The target is a bacterial thiamin biosynthesis sulfur carrier protein: MNITVNGEAKSIATMNVHDFLHSIDIDPRRVAVELNMDILPKAEYQATVLKDGDALEIVHFVGGG

The starting binder is an antibody Fv: VH: EVQLVQSGAEVKKPGASVKVSCKASGYTYRRHADHWVRQAPGQGLEWIGYILTYFNVLTYRRKFQGRVTMTADTSTSTVYMELSSLRSEDTAVYYCARAELSKTHVTSMSYWGQGTLVTVSS VL: DVQVTQSPSSLSASVGDRVTITCRSSQSIYDKNGNDLLSWYLHKPGKAPQLLIYEASNRASGVPDRFSGSGSGTDFTLTISSLQPEDFATYYCQQMFHEPLTFGQGTKVEIK

Predicted complex (target, then binder):
Amino acid sequence: MNITVNGEAKSIATMNVHDFLHSIDIDPRRVAVELNMDILPKAEYQATVLKDGDALEIVHFVGGG
Amino acid sequence: EVQLVQSGAEVKKPGASVKVSCKASGYTYRRHADHWVRQAPGQGLEWIGYILTYFNVLTYRRKFQGRVTMTADTSTSTVYMELSSLRSEDTAVYYCARAELSKTHVTSMSYWGQGTLVTVSS
Amino acid sequence: DVQVTQSPSSLSASVGDRVTITCRSSQSIYDKNGNDLLSWYLHKPGKAPQLLIYEASNRASGVPDRFSGSGSGTDFTLTISSLQPEDFATYYCQQMFHEPLTFGQGTKVEIK
């Protein structure tokens, strides 16, 4: 499937937001996410399966630890 | 440009609670983290925790866990910090501070409230 | 926890002097995105702290270019190239790498 991450196109296999963040080496605890211009609470990352055409906006609020 | 305005000074007895408010005015960028930082007399700055209001993220420094509660009211653009079971060593100036979040880097606290003196005395 | 320690605790200087303050973290604060997550603040009694430097070397908006930050990994430096009267204050470093987001103990810059 094809998604957009911070404005950049990305081709991925089917996965939830939690697994996606890990797949690109992002600690889900360190970021905040908007999915299709809506806030995605951290508690919903595992339950939210990405779909073709989804747009993710990922912002950082602390570094890696 | 955002301005952070805090509630006024408080005098409390040991064992009481205090709730400090921090109201944002001007342009409000919803991708932000609001921190609370205190300075006891003669001491340095001490980080208490942060809240990302629009993302429902809360983190408290362990020493305050169980005594601090951070909340927000988005309709008034106000965040709150409540500290319970007050002790004399909690006497400090309490600051709220805002970091506007970025997609490309970790930002720091660019906007600060004026501070709220909390005095805990018997 | 990541601790940050400043040196010196205080110093005396004259207007026009070059001032250097160091900050050392107990572990590397270089993140995987290639940035050192150290901030520097200026604080005067009765005023709110002011952000000077973020990510070790980036000046915050409106901060004069006499302030510069450098360093990487565990060792960081704030430099004031030509001290001005308004620069007499206490300076704090802070790591933004991992909670708790700890501050250094502060460096008081006093008039000589």

Binder residues carry the prefix H: (heavy chain) or L: (light chain), and target residues carry none. Numbering is sequential along each chain. All structures and outcomes here are computed, not measured.

The site centres on the target's last strand, E57 to H60, and the tail that follows, F61 to G65. In the starting design, the heavy chain surrounds hydrophobic F61 and V62 and forms salt bridges with E34 and E57. The light chain meets D25, R30 and the terminal glycines. Each round modifies the parent, the best design so far.

## Round 1: H:V106

Introduced into the starting design, H:V106->M produces a loss in predicted binding. The valine, in CDR-H3, rests against V62, whereas the methionine variant cannot be placed reliably on the target. A longer side chain may fit poorly here, but that is an inference. The valine stays.

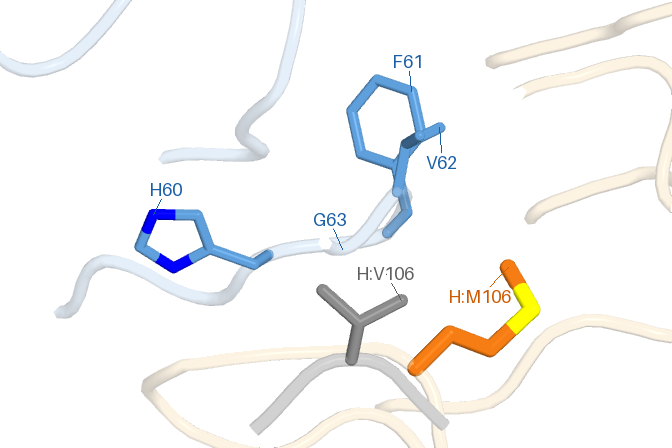
H:V106->M is shown near H60, F61, V62 and G63, with the old side chain gray, the new one orange and target residues blue. Dashes in these pictures mark polar contacts in a single prediction; the text counts only contacts that most of the models share.

## Round 2: H:A33

If H:A33->Q is made, the binder is predicted to bind better. The alanine in CDR-H1 has no consistent contact, while glutamine reaches F61 and V62 and hydrogen-bonds to the V62 backbone. Its amide plausibly satisfies an exposed main-chain group in an otherwise hydrophobic patch. Other contacts shift too: H:R31 gains V59 and L:M96 gains V62, while H:V57 leaves F61 and L:L37 leaves G63. The substitution is carried forward.

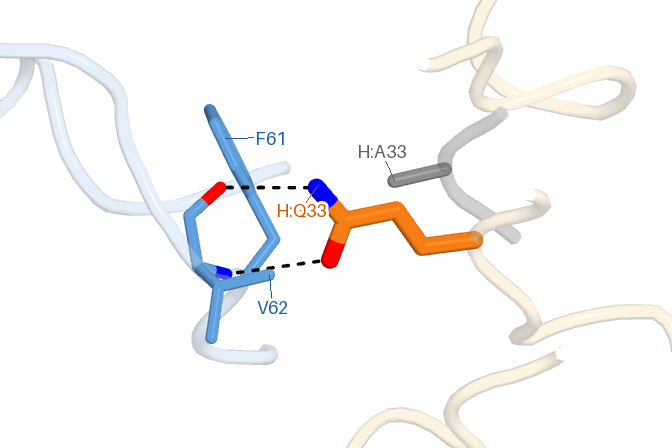
H:A33->Q is shown with F61 and V62.

## Round 3: H:K103

What H:K103->F produces is weaker predicted binding. This CDR-H3 lysine lies against N6 in the parent and also pairs with E57 in the starting design. Phenylalanine removes a positive charge near that acid, a possible cause, although the variant has no dependable structure to confirm it. The parent is unchanged.

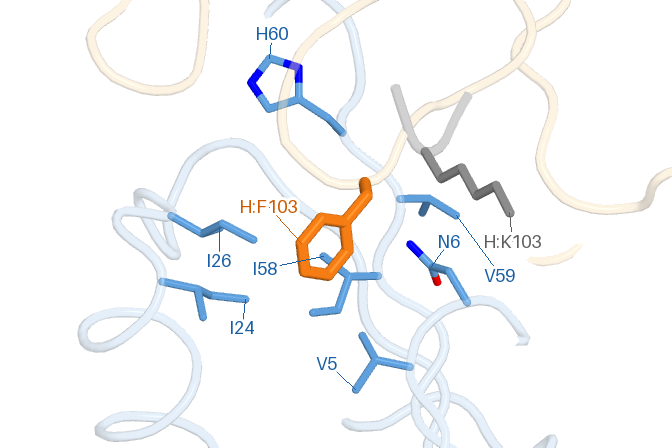
H:K103->F is shown with target residues including N6, I58, V59 and H60.

## Round 4: L:L37 and L:F97

The computed outcome of L:L37->F + L:F97->Y is an improvement. Neither residue at L:37, in CDR-L1, holds a steady target contact in this comparison. In CDR-L3, tyrosine keeps the packing and backbone hydrogen bond that phenylalanine makes with R30. The contacts therefore do not explain the gain, and neither substitution can be credited alone. Both enter the parent.

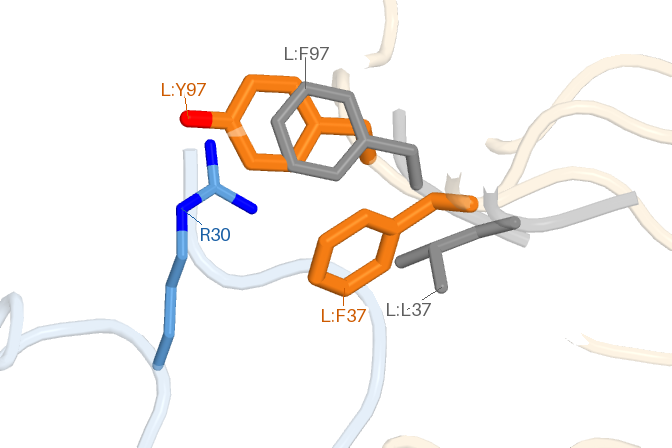
L:L37->F + L:F97->Y is shown with R30.

## Round 5: L:E99

For L:E99->G, the prediction is a large setback. The CDR-L3 glutamate lies along G63 and G64 and hydrogen-bonds to the backbone of G64 and G65. Glycine only grazes the tail, and new contacts from H:Y50 to G63 do not compensate. Since the target's glycines offer only backbone, the binder probably has to supply the side chain that holds them. The glutamate is retained.

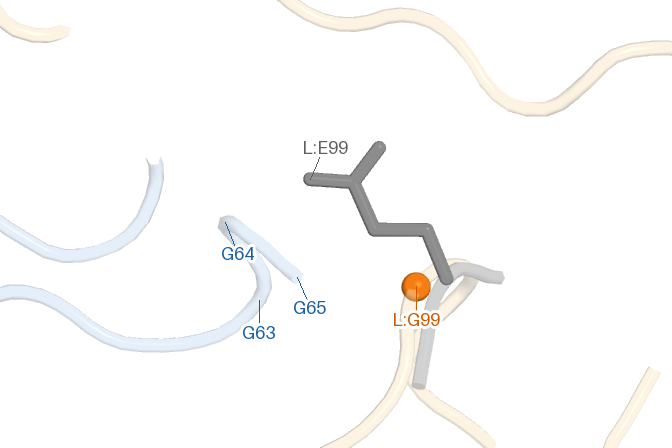
L:E99->G is shown with G63, G64 and G65.

## Round 6: H:S102 and L:Y97

Variant H:S102->Y + L:Y97->Q shows a large loss in predicted affinity. In the parent, the CDR-H3 serine pairs its backbone with that of H60, and L:Y97 engages R30. The variant yields no trustworthy arrangement. Crowding beside H60 and loss of the aromatic ring beside R30 are both possible causes, and this round cannot separate them. Neither substitution is kept.

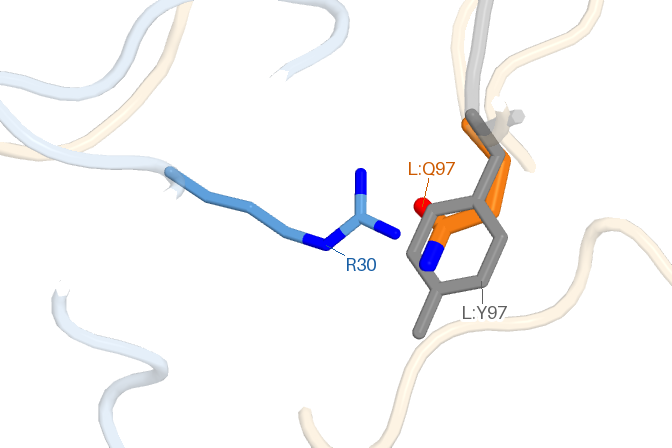
L:Y97->Q is shown with R30, the variant superimposed on the parent's pose.

## Round 7: L:M96

Introduced into the parent, L:M96->F produces a large loss in modelled binding. The CDR-L3 methionine sits against V62 and makes a main-chain hydrogen bond with G63. A rigid ring may not fit where the flexible chain does, though the variant's placement is too uncertain to show this. Methionine stays.

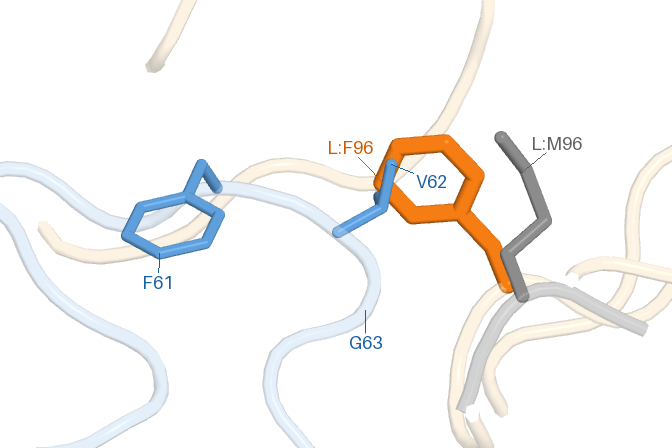
L:M96->F is shown with F61, V62 and G63, the variant superimposed on the parent's pose.

## Round 8: L:G34

If L:G34->P is made, the binder is expected to bind far better. Glycine at this CDR-L1 position has no stable contact, whereas proline rests against H60. In the heavy chain, H:Y54 gains contact with E34 and I39, and H:K103 gains a backbone hydrogen bond to H60. Proline adds a nonpolar ring and restricts the backbone, so both direct packing and a stiffer loop may contribute. This variant becomes the parent.

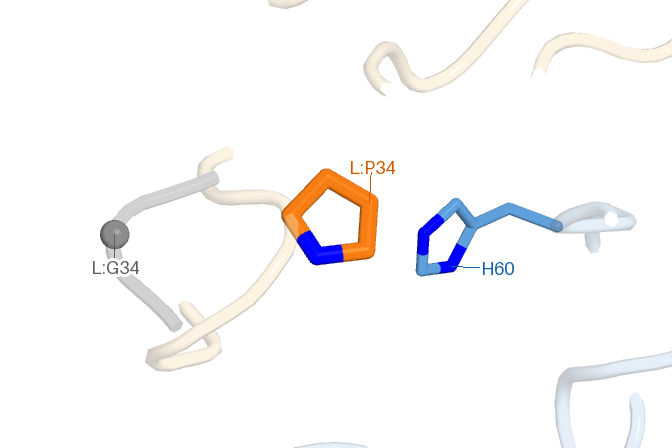
L:G34->P is shown with H60, the previous binder superimposed on the new pose.

## Round 9: H:S102

What H:S102->T produces is much weaker predicted binding. The main-chain hydrogen bond to H60 disappears, and threonine only brushes V59 and H60. H:V106 gains contacts from H60 to V62, but L:N33 loses D25. The added methyl group probably disturbs the backbone pairing, and a need for a small residue here would also fit round 6. Serine is retained.

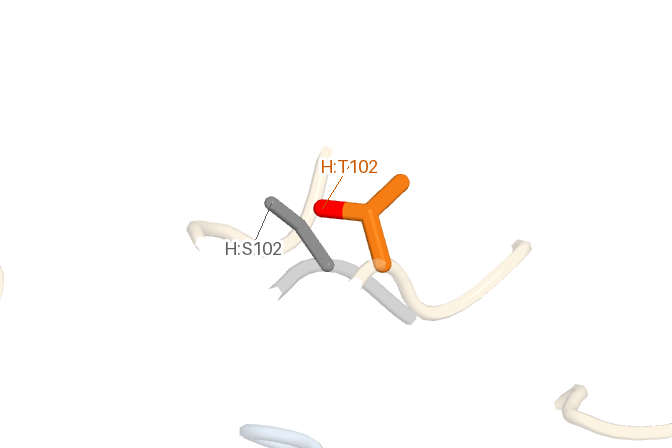
H:S102->T is shown, with no target residue near enough to draw.

## Round 10: H:R31 and H:K103

The computed outcome of H:R31->Y + H:K103->E is a large loss. In CDR-H1, tyrosine still touches V59 but replaces the salt bridge to E34 with a hydrogen bond and packing. Glutamate at H:103 stays against N6, loses the backbone bond to H60 and turns the salt bridge with E57 into a like-charge pairing. Both substitutions remove positive charge opposite an acid, which likely matters, though their shares are unknown. The parent stands.

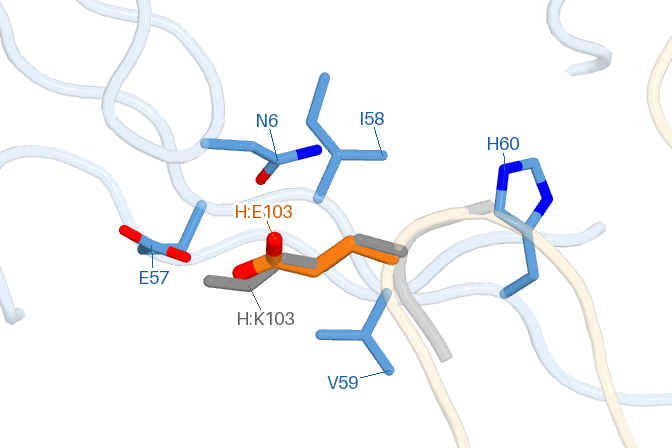
H:K103->E is shown with N6 and E57 through H60.

## Round 11: H:L101

For H:L101->V, the prediction is a major setback. The CDR-H3 leucine spans V59 and F61, while valine meets V59 and H60 instead. The light chain also loses contacts, from L:N33 to I24 and D25 and from L:F37 to V62. Valine appears too short to reach F61, so hydrophobicity alone seems insufficient. Leucine stays.

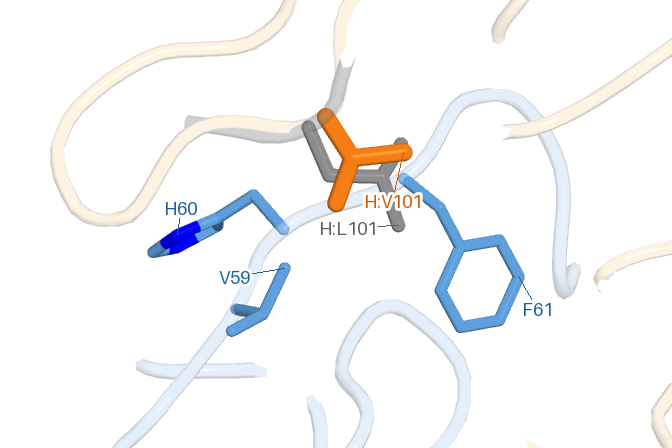
H:L101->V is shown with V59, H60 and F61.

## Round 12: L:P34

Variant L:P34->D shows a large loss in computed affinity. Aspartate gives up the contact with H60, and the H:Y54 and H:K103 contacts gained in round 8 vanish, although H:V106 regains V62. Glycine and aspartate both fare far worse than proline, which suggests that the ring or its backbone constraint is what counts. Proline is kept.

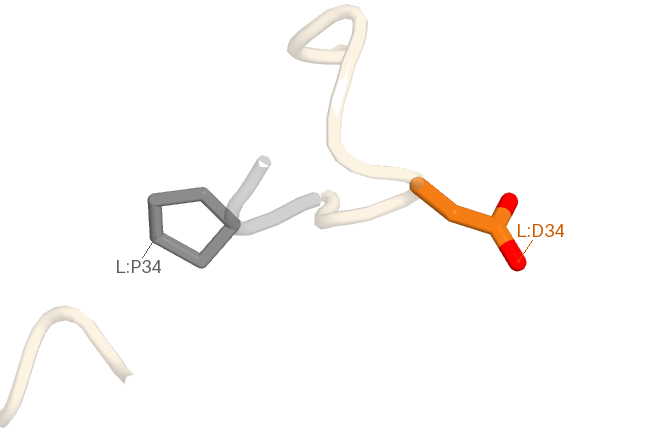
L:P34->D is shown with the parent superimposed on the new pose and no target residue near enough to draw.

## Round 13: L:L101

Introduced into the parent, L:L101->Y produces a large loss in predicted binding. The CDR-L3 leucine only skims V62 and G63, while tyrosine lies against G63 and G64 and hydrogen-bonds to the G64 backbone. H:Q33 and H:A99 also gain packing with V62. However, the salt bridge from H:R30 to E34 is lost, as are the hydrogen bonds from H:Y50 to G64 and H:K103 to H60. The larger ring may win local contacts by displacing the target. Leucine is retained.

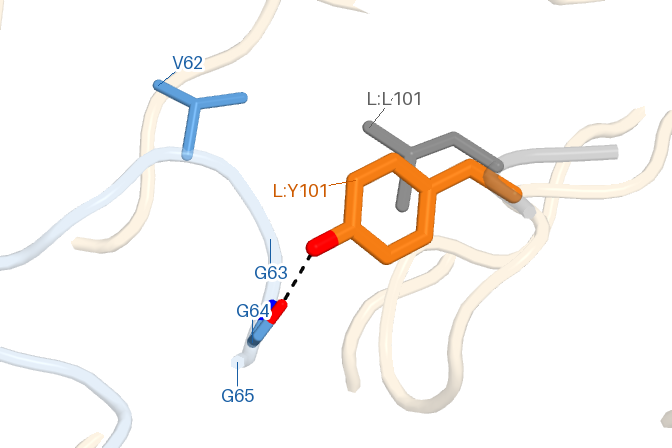
L:L101->Y is shown with V62 through G65.

## Round 14: H:H105

If H:H105->Q is made, the binder is predicted to bind worse. The CDR-H3 histidine has marginal contact with H60, and glutamine has no steady contact at all. H:K103 loses its backbone bond to H60 and L:F37 loses V62, so the histidine may act indirectly by supporting the loop's shape. The parent is unchanged.

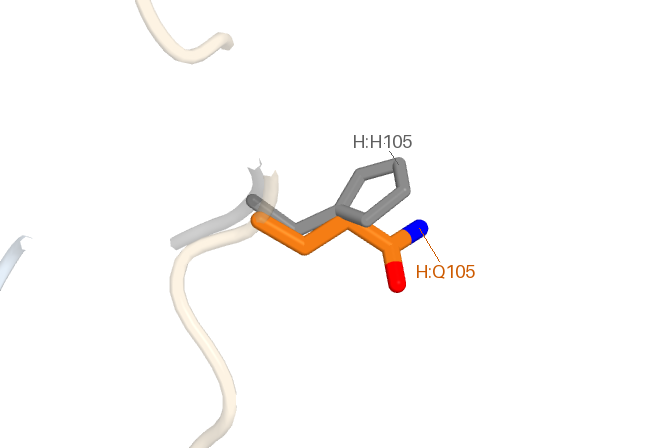
H:H105->Q is shown, with no target residue within drawing range.

## Round 15: H:Y50

What H:Y50->N produces is much weaker modelled binding. The CDR-H2 tyrosine hydrogen-bonds to the G64 backbone, whereas asparagine makes only slight contact with V62. L:E99 loses its G63 contact and G64 hydrogen bond, and H:K103 its bond to H60. New contacts from H:V57 to F61 and L:L101 to V62 do not make up the difference. Asparagine probably lacks the reach to secure the tail, and tyrosine stays.

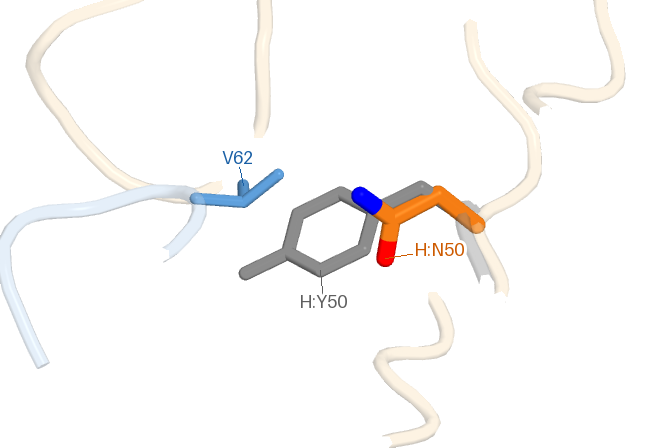
H:Y50->N is shown with V62, the parent superimposed on the new pose.

## The resulting design

The best design carries H:A33->Q + L:G34->P + L:L37->F + L:F97->Y: VH: EVQLVQSGAEVKKPGASVKVSCKASGYTYRRHQDHWVRQAPGQGLEWIGYILTYFNVLTYRRKFQGRVTMTADTSTSTVYMELSSLRSEDTAVYYCARAELSKTHVTSMSYWGQGTLVTVSS VL: DVQVTQSPSSLSASVGDRVTITCRSSQSIYDKNPNDFLSWYLHKPGKAPQLLIYEASNRASGVPDRFSGSGSGTDFTLTISSLQPEDFATYYCQQMYHEPLTFGQGTKVEIK

It is predicted to bind far better than the starting design, and its interface is modelled with confidence.

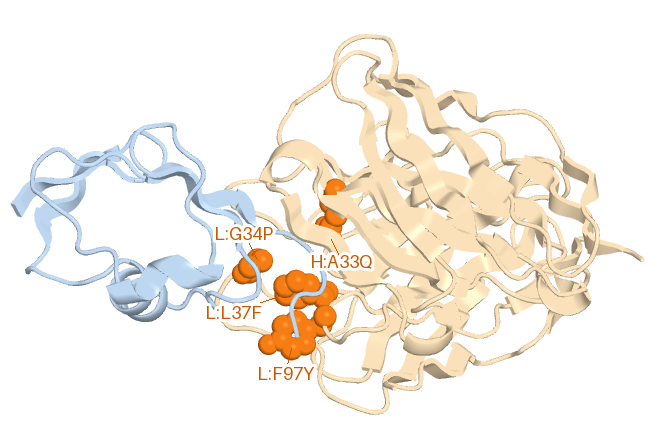
The whole final complex is shown with the target pale blue, the binder pale orange and the side chains that differ from the start as orange spheres.

The predictions favor a binder that holds the target's last strand and tail by their backbone. This calls for a small serine at H:102 opposite H60, and for polar side chains with reach: H:Q33 at V62, and H:Y50 and L:E99 at G64. They also favor closely fitted nonpolar residues, with H:L101 across V59 and F61, L:M96 against V62 and L:P34 against H60. Positive residues at H:31 and H:103 appear to suit E34 and E57, while the aromatic L:F37 and L:Y97 are supported only as a pair.

The predictions disfavor shortening H:Y50, H:L101 or L:E99, enlarging H:S102, H:V106, L:M96 or L:L101, replacing L:P34 or H:H105, and removing positive charge opposite the target's acids. A substitution that adds local contacts can still lower predicted affinity when hydrogen bonds and salt bridges elsewhere are lost.